How do you get a small helical protein to grip a surface that mixes greasy side chains with charged and polar ones? It has to cover the former without stranding the latter away from water. That is the problem posed by this site on a bacterial Peptidase M15A C-terminal domain-containing protein.

The target: MDDWEYFTDEELYCPCCDGGEMKAAFMVRLVELRKALDFPFPISSGFRCKQHNANIGGVKNSYHLLGRAVDITLTHDQAYQVVAKAKEFGFFGVGVSQKGQNRFVHLDNRTQSAVTFFSY

The starting minibinder: SFFSEEEIEEMMNRLFDQMVEAVERGDREALKEAYEEMISVAGDYYDKDEMRELYEFFLEMMNS

Folding the sequences together gives this model.
Amino acid sequence: MDDWEYFTDEELYCPCCDGGEMKAAFMVRLVELRKALDFPFPISSGFRCKQHNANIGGVKNSYHLLGRAVDITLTHDQAYQVVAKAKEFGFFGVGVSQKGQNRFVHLDNRTQSAVTFFSY
Amino acid sequence: SFFSEEEIEEMMNRLFDQMVEAVERGDREALKEAYEEMISVAGDYYDKDEMRELYEFFLEMMNS
């Protein structure tokens, strides 16, 4: 059982199998970012098993399958603050969904040195 | 522009930081200039639509 400050196993792990593991290097940085910004990071998706990822239409090589991504439910202002700080904390995959009803930010720690930004 | 991959990544990181600084001080012209430079130096290496969406995301924050 991982003991990550601010986050519960329930919100981090796959809802269909209760399984998986978030990578420690990813979670250390996520906790640091959460501390720096000092507002709640409600996790809507963390680790996804292959079955769940396929069922929700996730890409085959999703970082969620590796325990290296989260989707965070955030307001528009909170999303800006996360995006602005993301690369400082090692998050170089940054996605936003702020144009619809279900607002979230995706963060992953993909191996690269410049931010890949995408909008849903 | 014919920069190395490393040089383009360094420029992208610098321009990203400039965009953040522009948003925080409310400088729309600096934001636009950073975006236009990003397109100019990295448009053949990075997805131009992604750069435009980043610019629009930051600009929307300044309009709210």

Every structure here is a prediction, and every outcome is computed from those structures rather than measured. Residues numbered up to 64 below are the binder's, and higher numbers are the target's. The binder's first and third helices face a target helix running from His76 to Lys87, and a loop and strand spanning Ser113 to Ser119.

What does F16Y/Y46S/E53D do to binding? It is predicted to impair it. In the first helix, Phe16 lies against Val83, Lys87 and Val115, and tyrosine adds a hydrogen bond to the Val83 backbone. The loop's Ser46 gives up a faint touch on Ala114, while Asp53 keeps glutamate's neighbors. The new hydrogen bond may not repay the cost of burying a hydroxyl, though the swaps can't be separated.

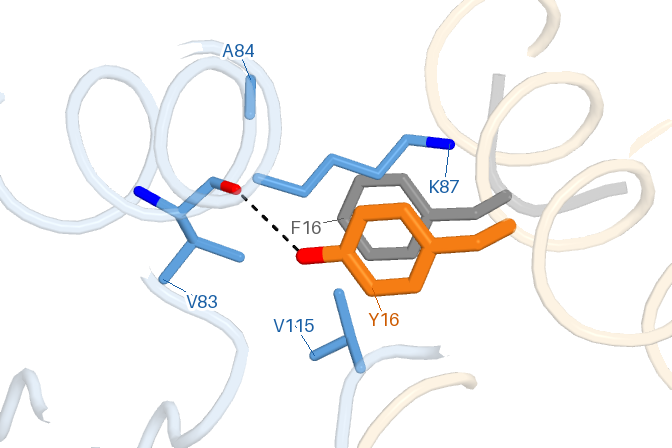
F16Y beside the target's Val83, Ala84, Lys87 and Val115, with the old side chain gray, the new one orange and target residues blue. These views use one predicted model apiece and draw its polar contacts as dashes; the text follows the consensus of the predictions, so the two can differ.

Would we expect E9D/M61L to bind less well than the best design so far? Yes, much weaker binding is expected. Asp9 retains the hydrogen bond to Ser113, and Leu61, late in the third helix, meets His76, Asp77 and Tyr80 as methionine does. Phe16 slips off Val115, but the contacts otherwise do little to explain the drop.

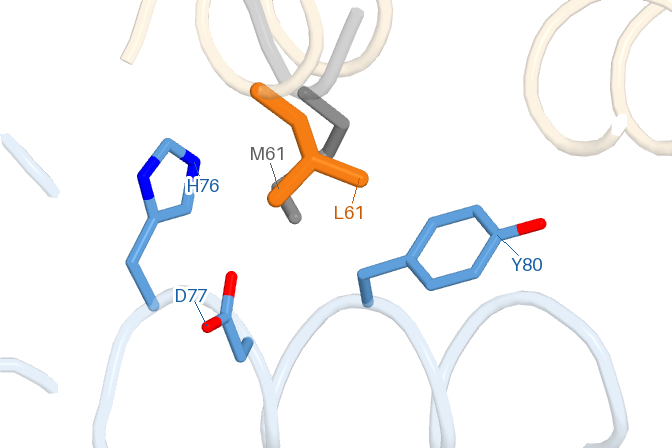
M61L with the target's His76, Asp77 and Tyr80.

Is V20I/Y46H/E53Q going to bind worse? Yes, the prediction is worse. Ile20 still rests on Ala84, His46 finds no lasting partner, and Gln53 adds a hydrogen bond to the Ser119 backbone. Phe16 loses Val83, perhaps because the bulkier isoleucine one turn away nudges the helix.

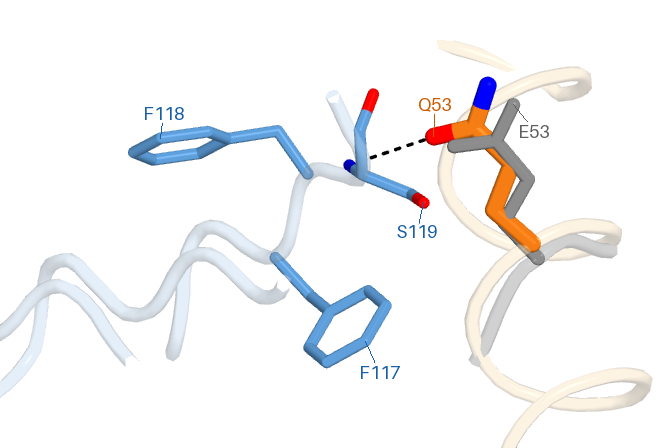
E53Q with the target's Phe117, Phe118 and Ser119.

Does L54F/F58W damage the interface? Yes, predicted binding suffers badly. Both swaps enlarge hydrophobic side chains on the third helix. Phe54 stays on Phe117, and Trp58 reaches beyond Tyr80 and Val83 to Ala84, but Glu50 loses Phe117. The larger rings may crowd a space that is already filled.

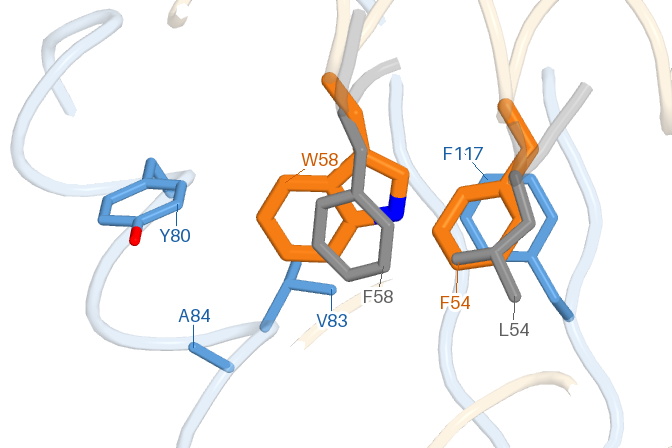
F58W and L54F with the target's Tyr80, Val83, Ala84 and Phe117.

What's the verdict on F57L/M62F? Strongly detrimental, in the model. Phe57 spans the target's helix and strands, touching Ala79, Tyr80, Val83, Val96, Gln98 and Phe117. Leucine here keeps only the helix side, and Phe62, like the methionine it replaces, makes no regular target contact. Lost reach could matter, but so could a new ring disturbing the binder's own fold.

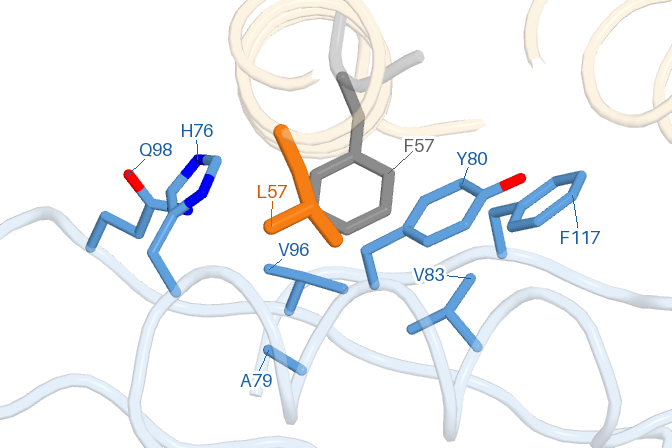
F57L among the target's His76, Ala79, Tyr80, Val83, Val96, Gln98 and Phe117.

Would moving to F57L/M61D improve our hit? No, it is a large predicted setback. The binder can't be placed reliably, so there are no new contacts to read. Aspartate would bring a negative charge to where Met61 touches Asp77, making repulsion a plausible contributor.

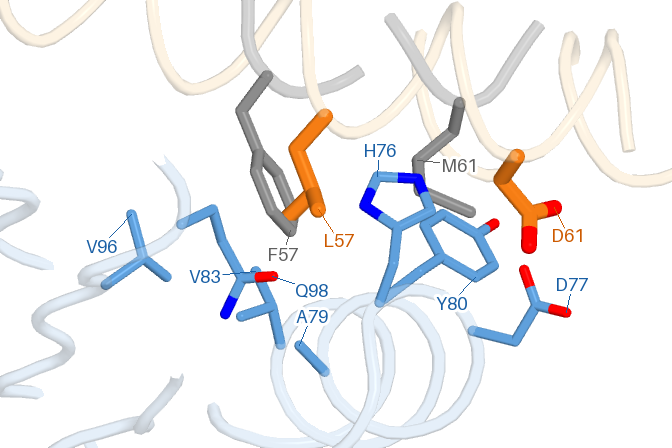
F57L and M61D with target residues including His76, Asp77, Tyr80 and Val83.

How does N13L/E60A affect binding? Modelled binding is impaired. Leu13 lies against Lys87, Ser113 and Ala114, but cannot make asparagine's hydrogen bond to the Ser113 backbone. Ala60 only grazes His76, which glutamate leans on. Either loss could outweigh the added greasy contact.

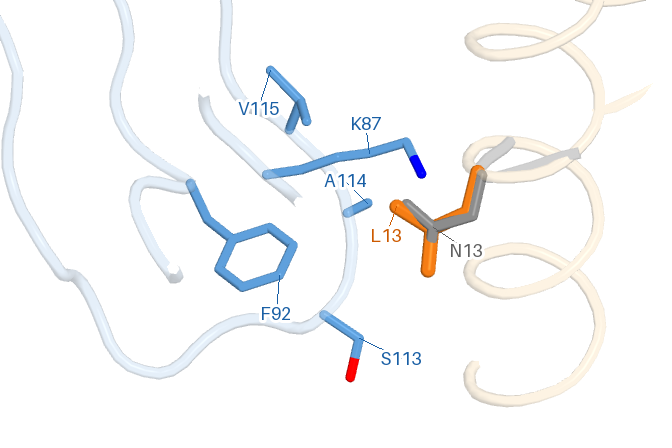
N13L near the target's Lys87, Ser113, Ala114 and Val115.

Should we anticipate weaker binding from V23F/F57M? Yes, far weaker is the prediction, and no trustworthy arrangement of the complex emerges. Phenylalanine may be too big for Val23's spot against Tyr80, or flexible methionine may fill Phe57's place poorly. Both are guesses.

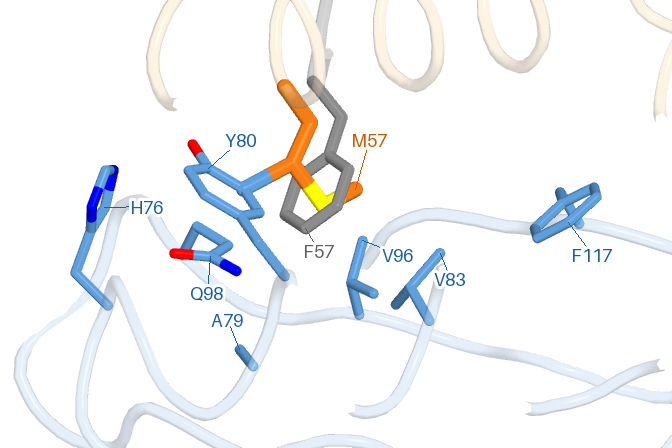
F57M among target residues including Tyr80, Val83, Val96 and Phe117.

Will E53D/M61H bind worse? No, it is predicted to bind better. Asp53 keeps Phe117 and Ser119. His61 stays against Tyr80 and forms a backbone hydrogen bond with His76, while Asn13 gains one with Lys87. A polar ring plausibly suits this partly polar corner, although neither swap is tested alone. Both carry forward into the new best design so far.

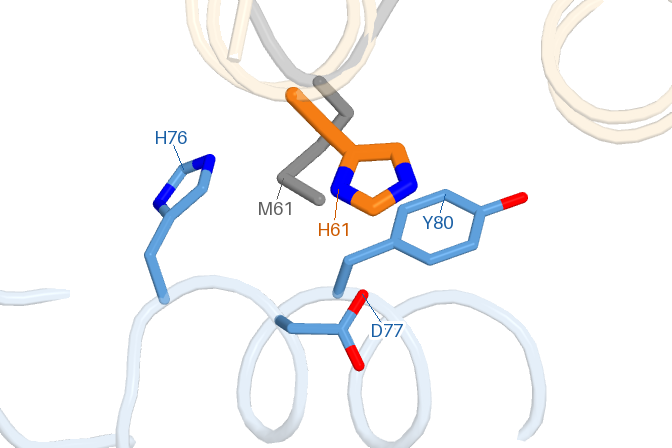
M61H with the target's His76, Asp77 and Tyr80.

Does F16Y/F58W harm the interface? Yes, the computed binding suffers greatly. Tyr16 again bonds to the Val83 backbone but now loses Lys87, and Trp58 again extends to Ala84. Glu24 also loses a hydrogen bond to Tyr80. Each swap has now appeared in two losing designs, suggesting that plain phenylalanine fits better around Val83.

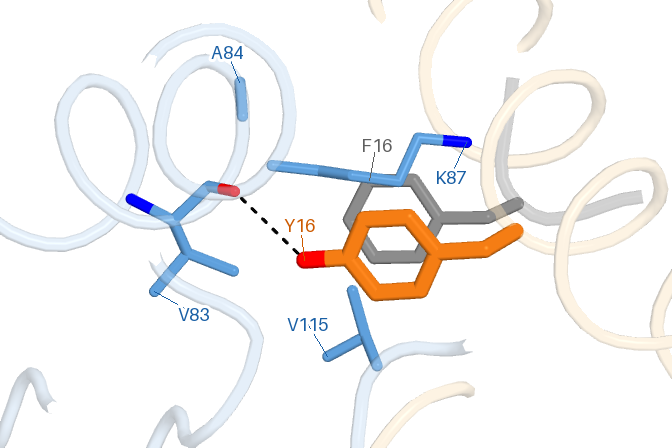
F16Y with the target's Val83, Ala84, Lys87 and Val115.

And the verdict on N13K/L54I/E60T? Detrimental, by prediction. Lys13 keeps Ala114 but drops asparagine's hydrogen bonds with Lys87, whose positive charge it shares. Ile54 still meets Phe117. Thr60 keeps His76 but cannot form Glu60's salt bridge to Arg103. As with N13L/E60A, lost polar partnerships are a likely cost.

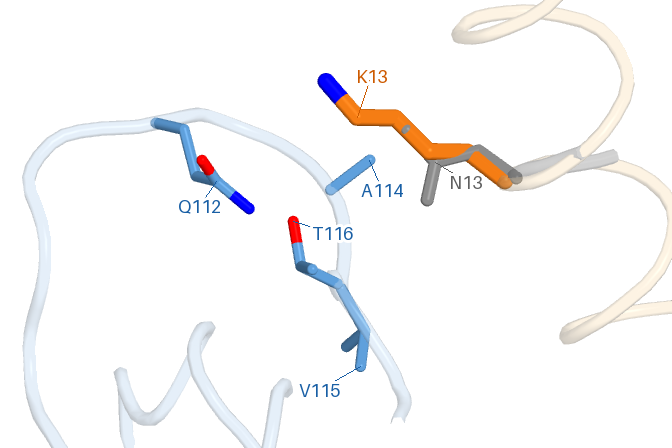
N13K near the target's Gln112, Ala114, Val115 and Thr116, with the old binder laid onto the new pose.

Would switching to M12Q/V23S/L54A be an improvement? No, the model sees a major setback. Gln12 brushes Ala114 and Val115, while Ser23 and Ala54 still meet Tyr80 and Phe117, respectively. The partners hardly change, but smaller or more polar side chains probably cover those rings less well and may loosen the binder's core.

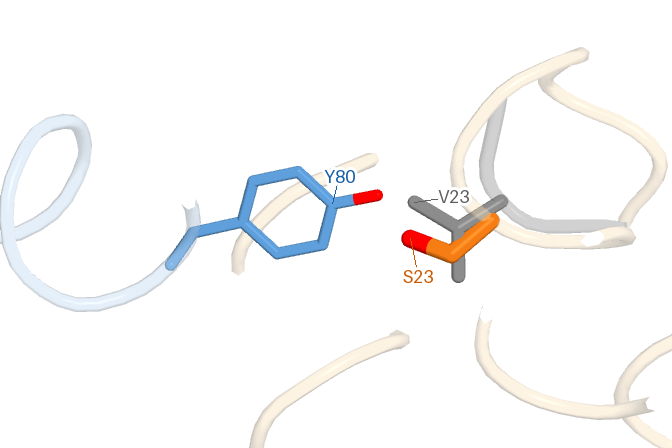
V23S against the target's Tyr80.

What becomes of binding with F57L/H61L? It is predicted to be severely impaired, and the model settles on no dependable placement. The swaps remove Phe57's broad ring and put a purely greasy side chain in His61's polar corner. Leu61 has now featured in two large losses, though never alone.

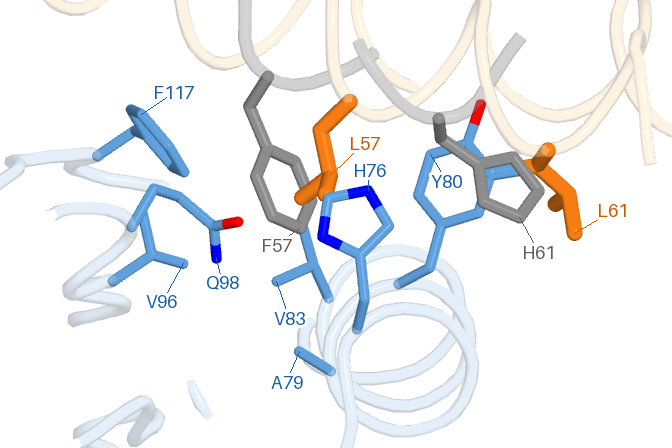
F57L and H61L with target residues including His76, Tyr80, Val83 and Phe117.

Would we expect A42L/E50G/F57L to bind less well than the best design so far? No, far better binding is expected. Leu57 holds His76, Ala79, Tyr80, Val83 and Val96, and trades Phe117 for Gln98. Gly50 only skims the strand where glutamate rested on Phe117, and Leu42, in the second helix, stays clear of the target as alanine does. Met12 now settles against Ala114 and Phe117, while Asn13 exchanges its hydrogen bonds with Lys87 for one to the Val115 backbone.

Removing Glu50's side chain may let the binder reseat, with Leu42 adjusting it from within. No single swap can claim the gain, but leucine at 57 evidently works in some company. All three carry forward.

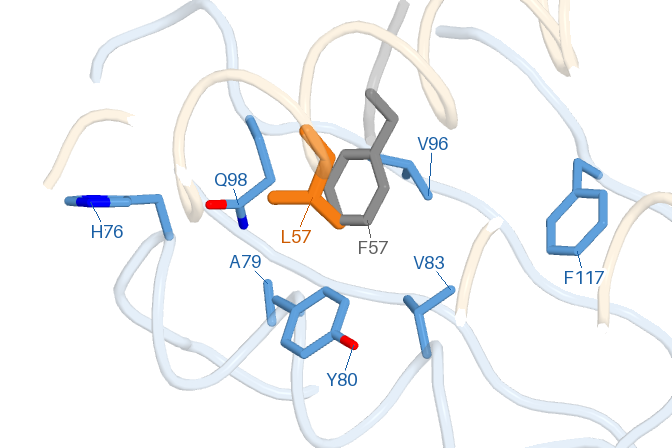
F57L surrounded by the target's His76, Ala79, Tyr80, Val83, Val96, Gln98 and Phe117.

Is E9D/D47S/D53N going to bind worse? Yes, worse according to the model. Asp9 gains a hydrogen bond to Ser113, and the loop's Ser47 remains peripheral. Neutral Asn53 bonds to the Val96 backbone but gives up Asp53's salt bridge with Lys99, a plausible source of the loss. Leu57 also leaves Gln98, and Ser64 lets go of His76.

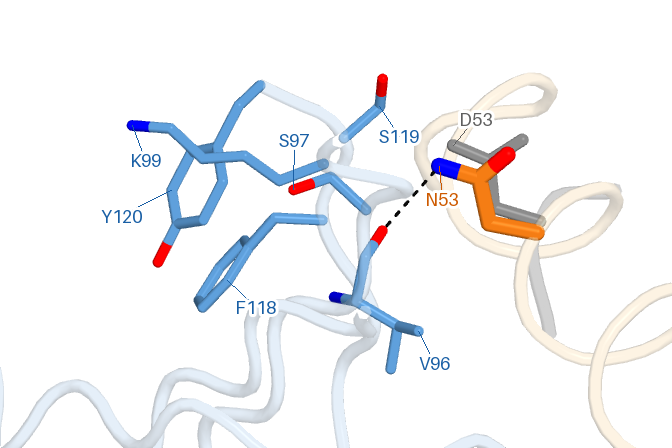
D53N near the target's Val96, Lys99 and Ser119.

Does E9L/D47P/R52E hurt the interface? Yes, predicted binding suffers. Leu9 keeps Ala114, and Pro47 just grazes Phe117. Glu52 removes a positive charge near Lys99, which sounds helpful, but finds no partner. Meanwhile Asn13 loses both its touch on Lys87 and its bond to the Val115 backbone, perhaps because the stiffer loop or the leucine shifts the fit.

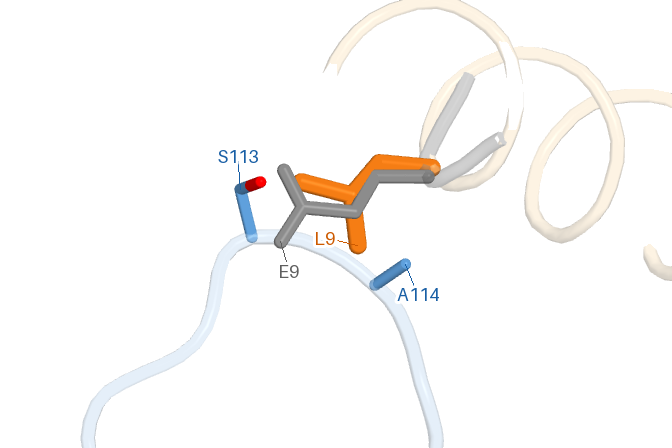
E9L beside the target's Ser113 and Ala114.

The best design overall is therefore the start plus A42L/E50G/E53D/F57L/M61H. Its interface is confidently modelled, and it is predicted to bind far better than the original.

The final sequence: SFFSEEEIEEMMNRLFDQMVEAVERGDREALKEAYEEMISVLGDYYDKDGMRDLYELFLEHMNS

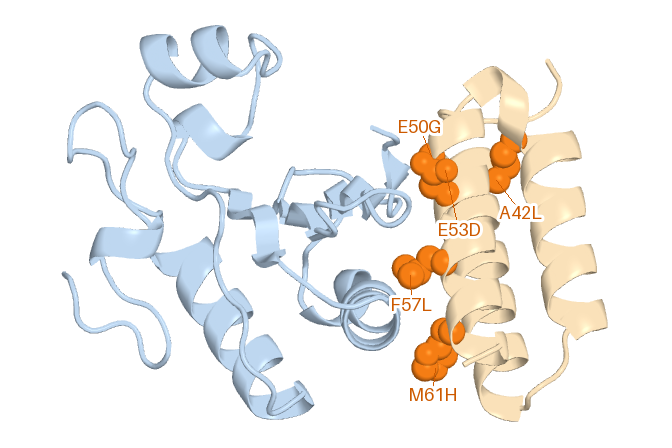
The final complex, with the target pale blue, the binder pale orange and side chains that differ from the start shown as orange spheres.

So what does this target want? The predictions favor a closely fitted hydrophobic center: Phe16 and Phe58 around Val83, Val20 on Ala84, Val23 on Tyr80, and Met12 and Leu54 on Phe117. Position 57 needs a hydrophobic side chain spanning the target's helix and Val96. Leucine serves well alongside Leu42, Gly50 and His61, despite losing in other combinations.

Around that center, they favor matched polar partners. Asn13 bonds to the backbone of Ser113 and Val115, and the acidic Asp17, Asp53 and Glu60 pair with Lys87, Lys99 and Arg103, respectively. His61 rests on Tyr80 and bonds to Asp77, with Ser64 bonding to both His76 and Asp77.

They discourage designs that enlarge the central aromatics, trim positions 23 and 54, strip the polar partners from 13, 53 and 60, or put leucine or aspartate at 61. Since every round combines swaps, these are lessons about combinations, and an extra contact alone is a poor guide to better predicted binding.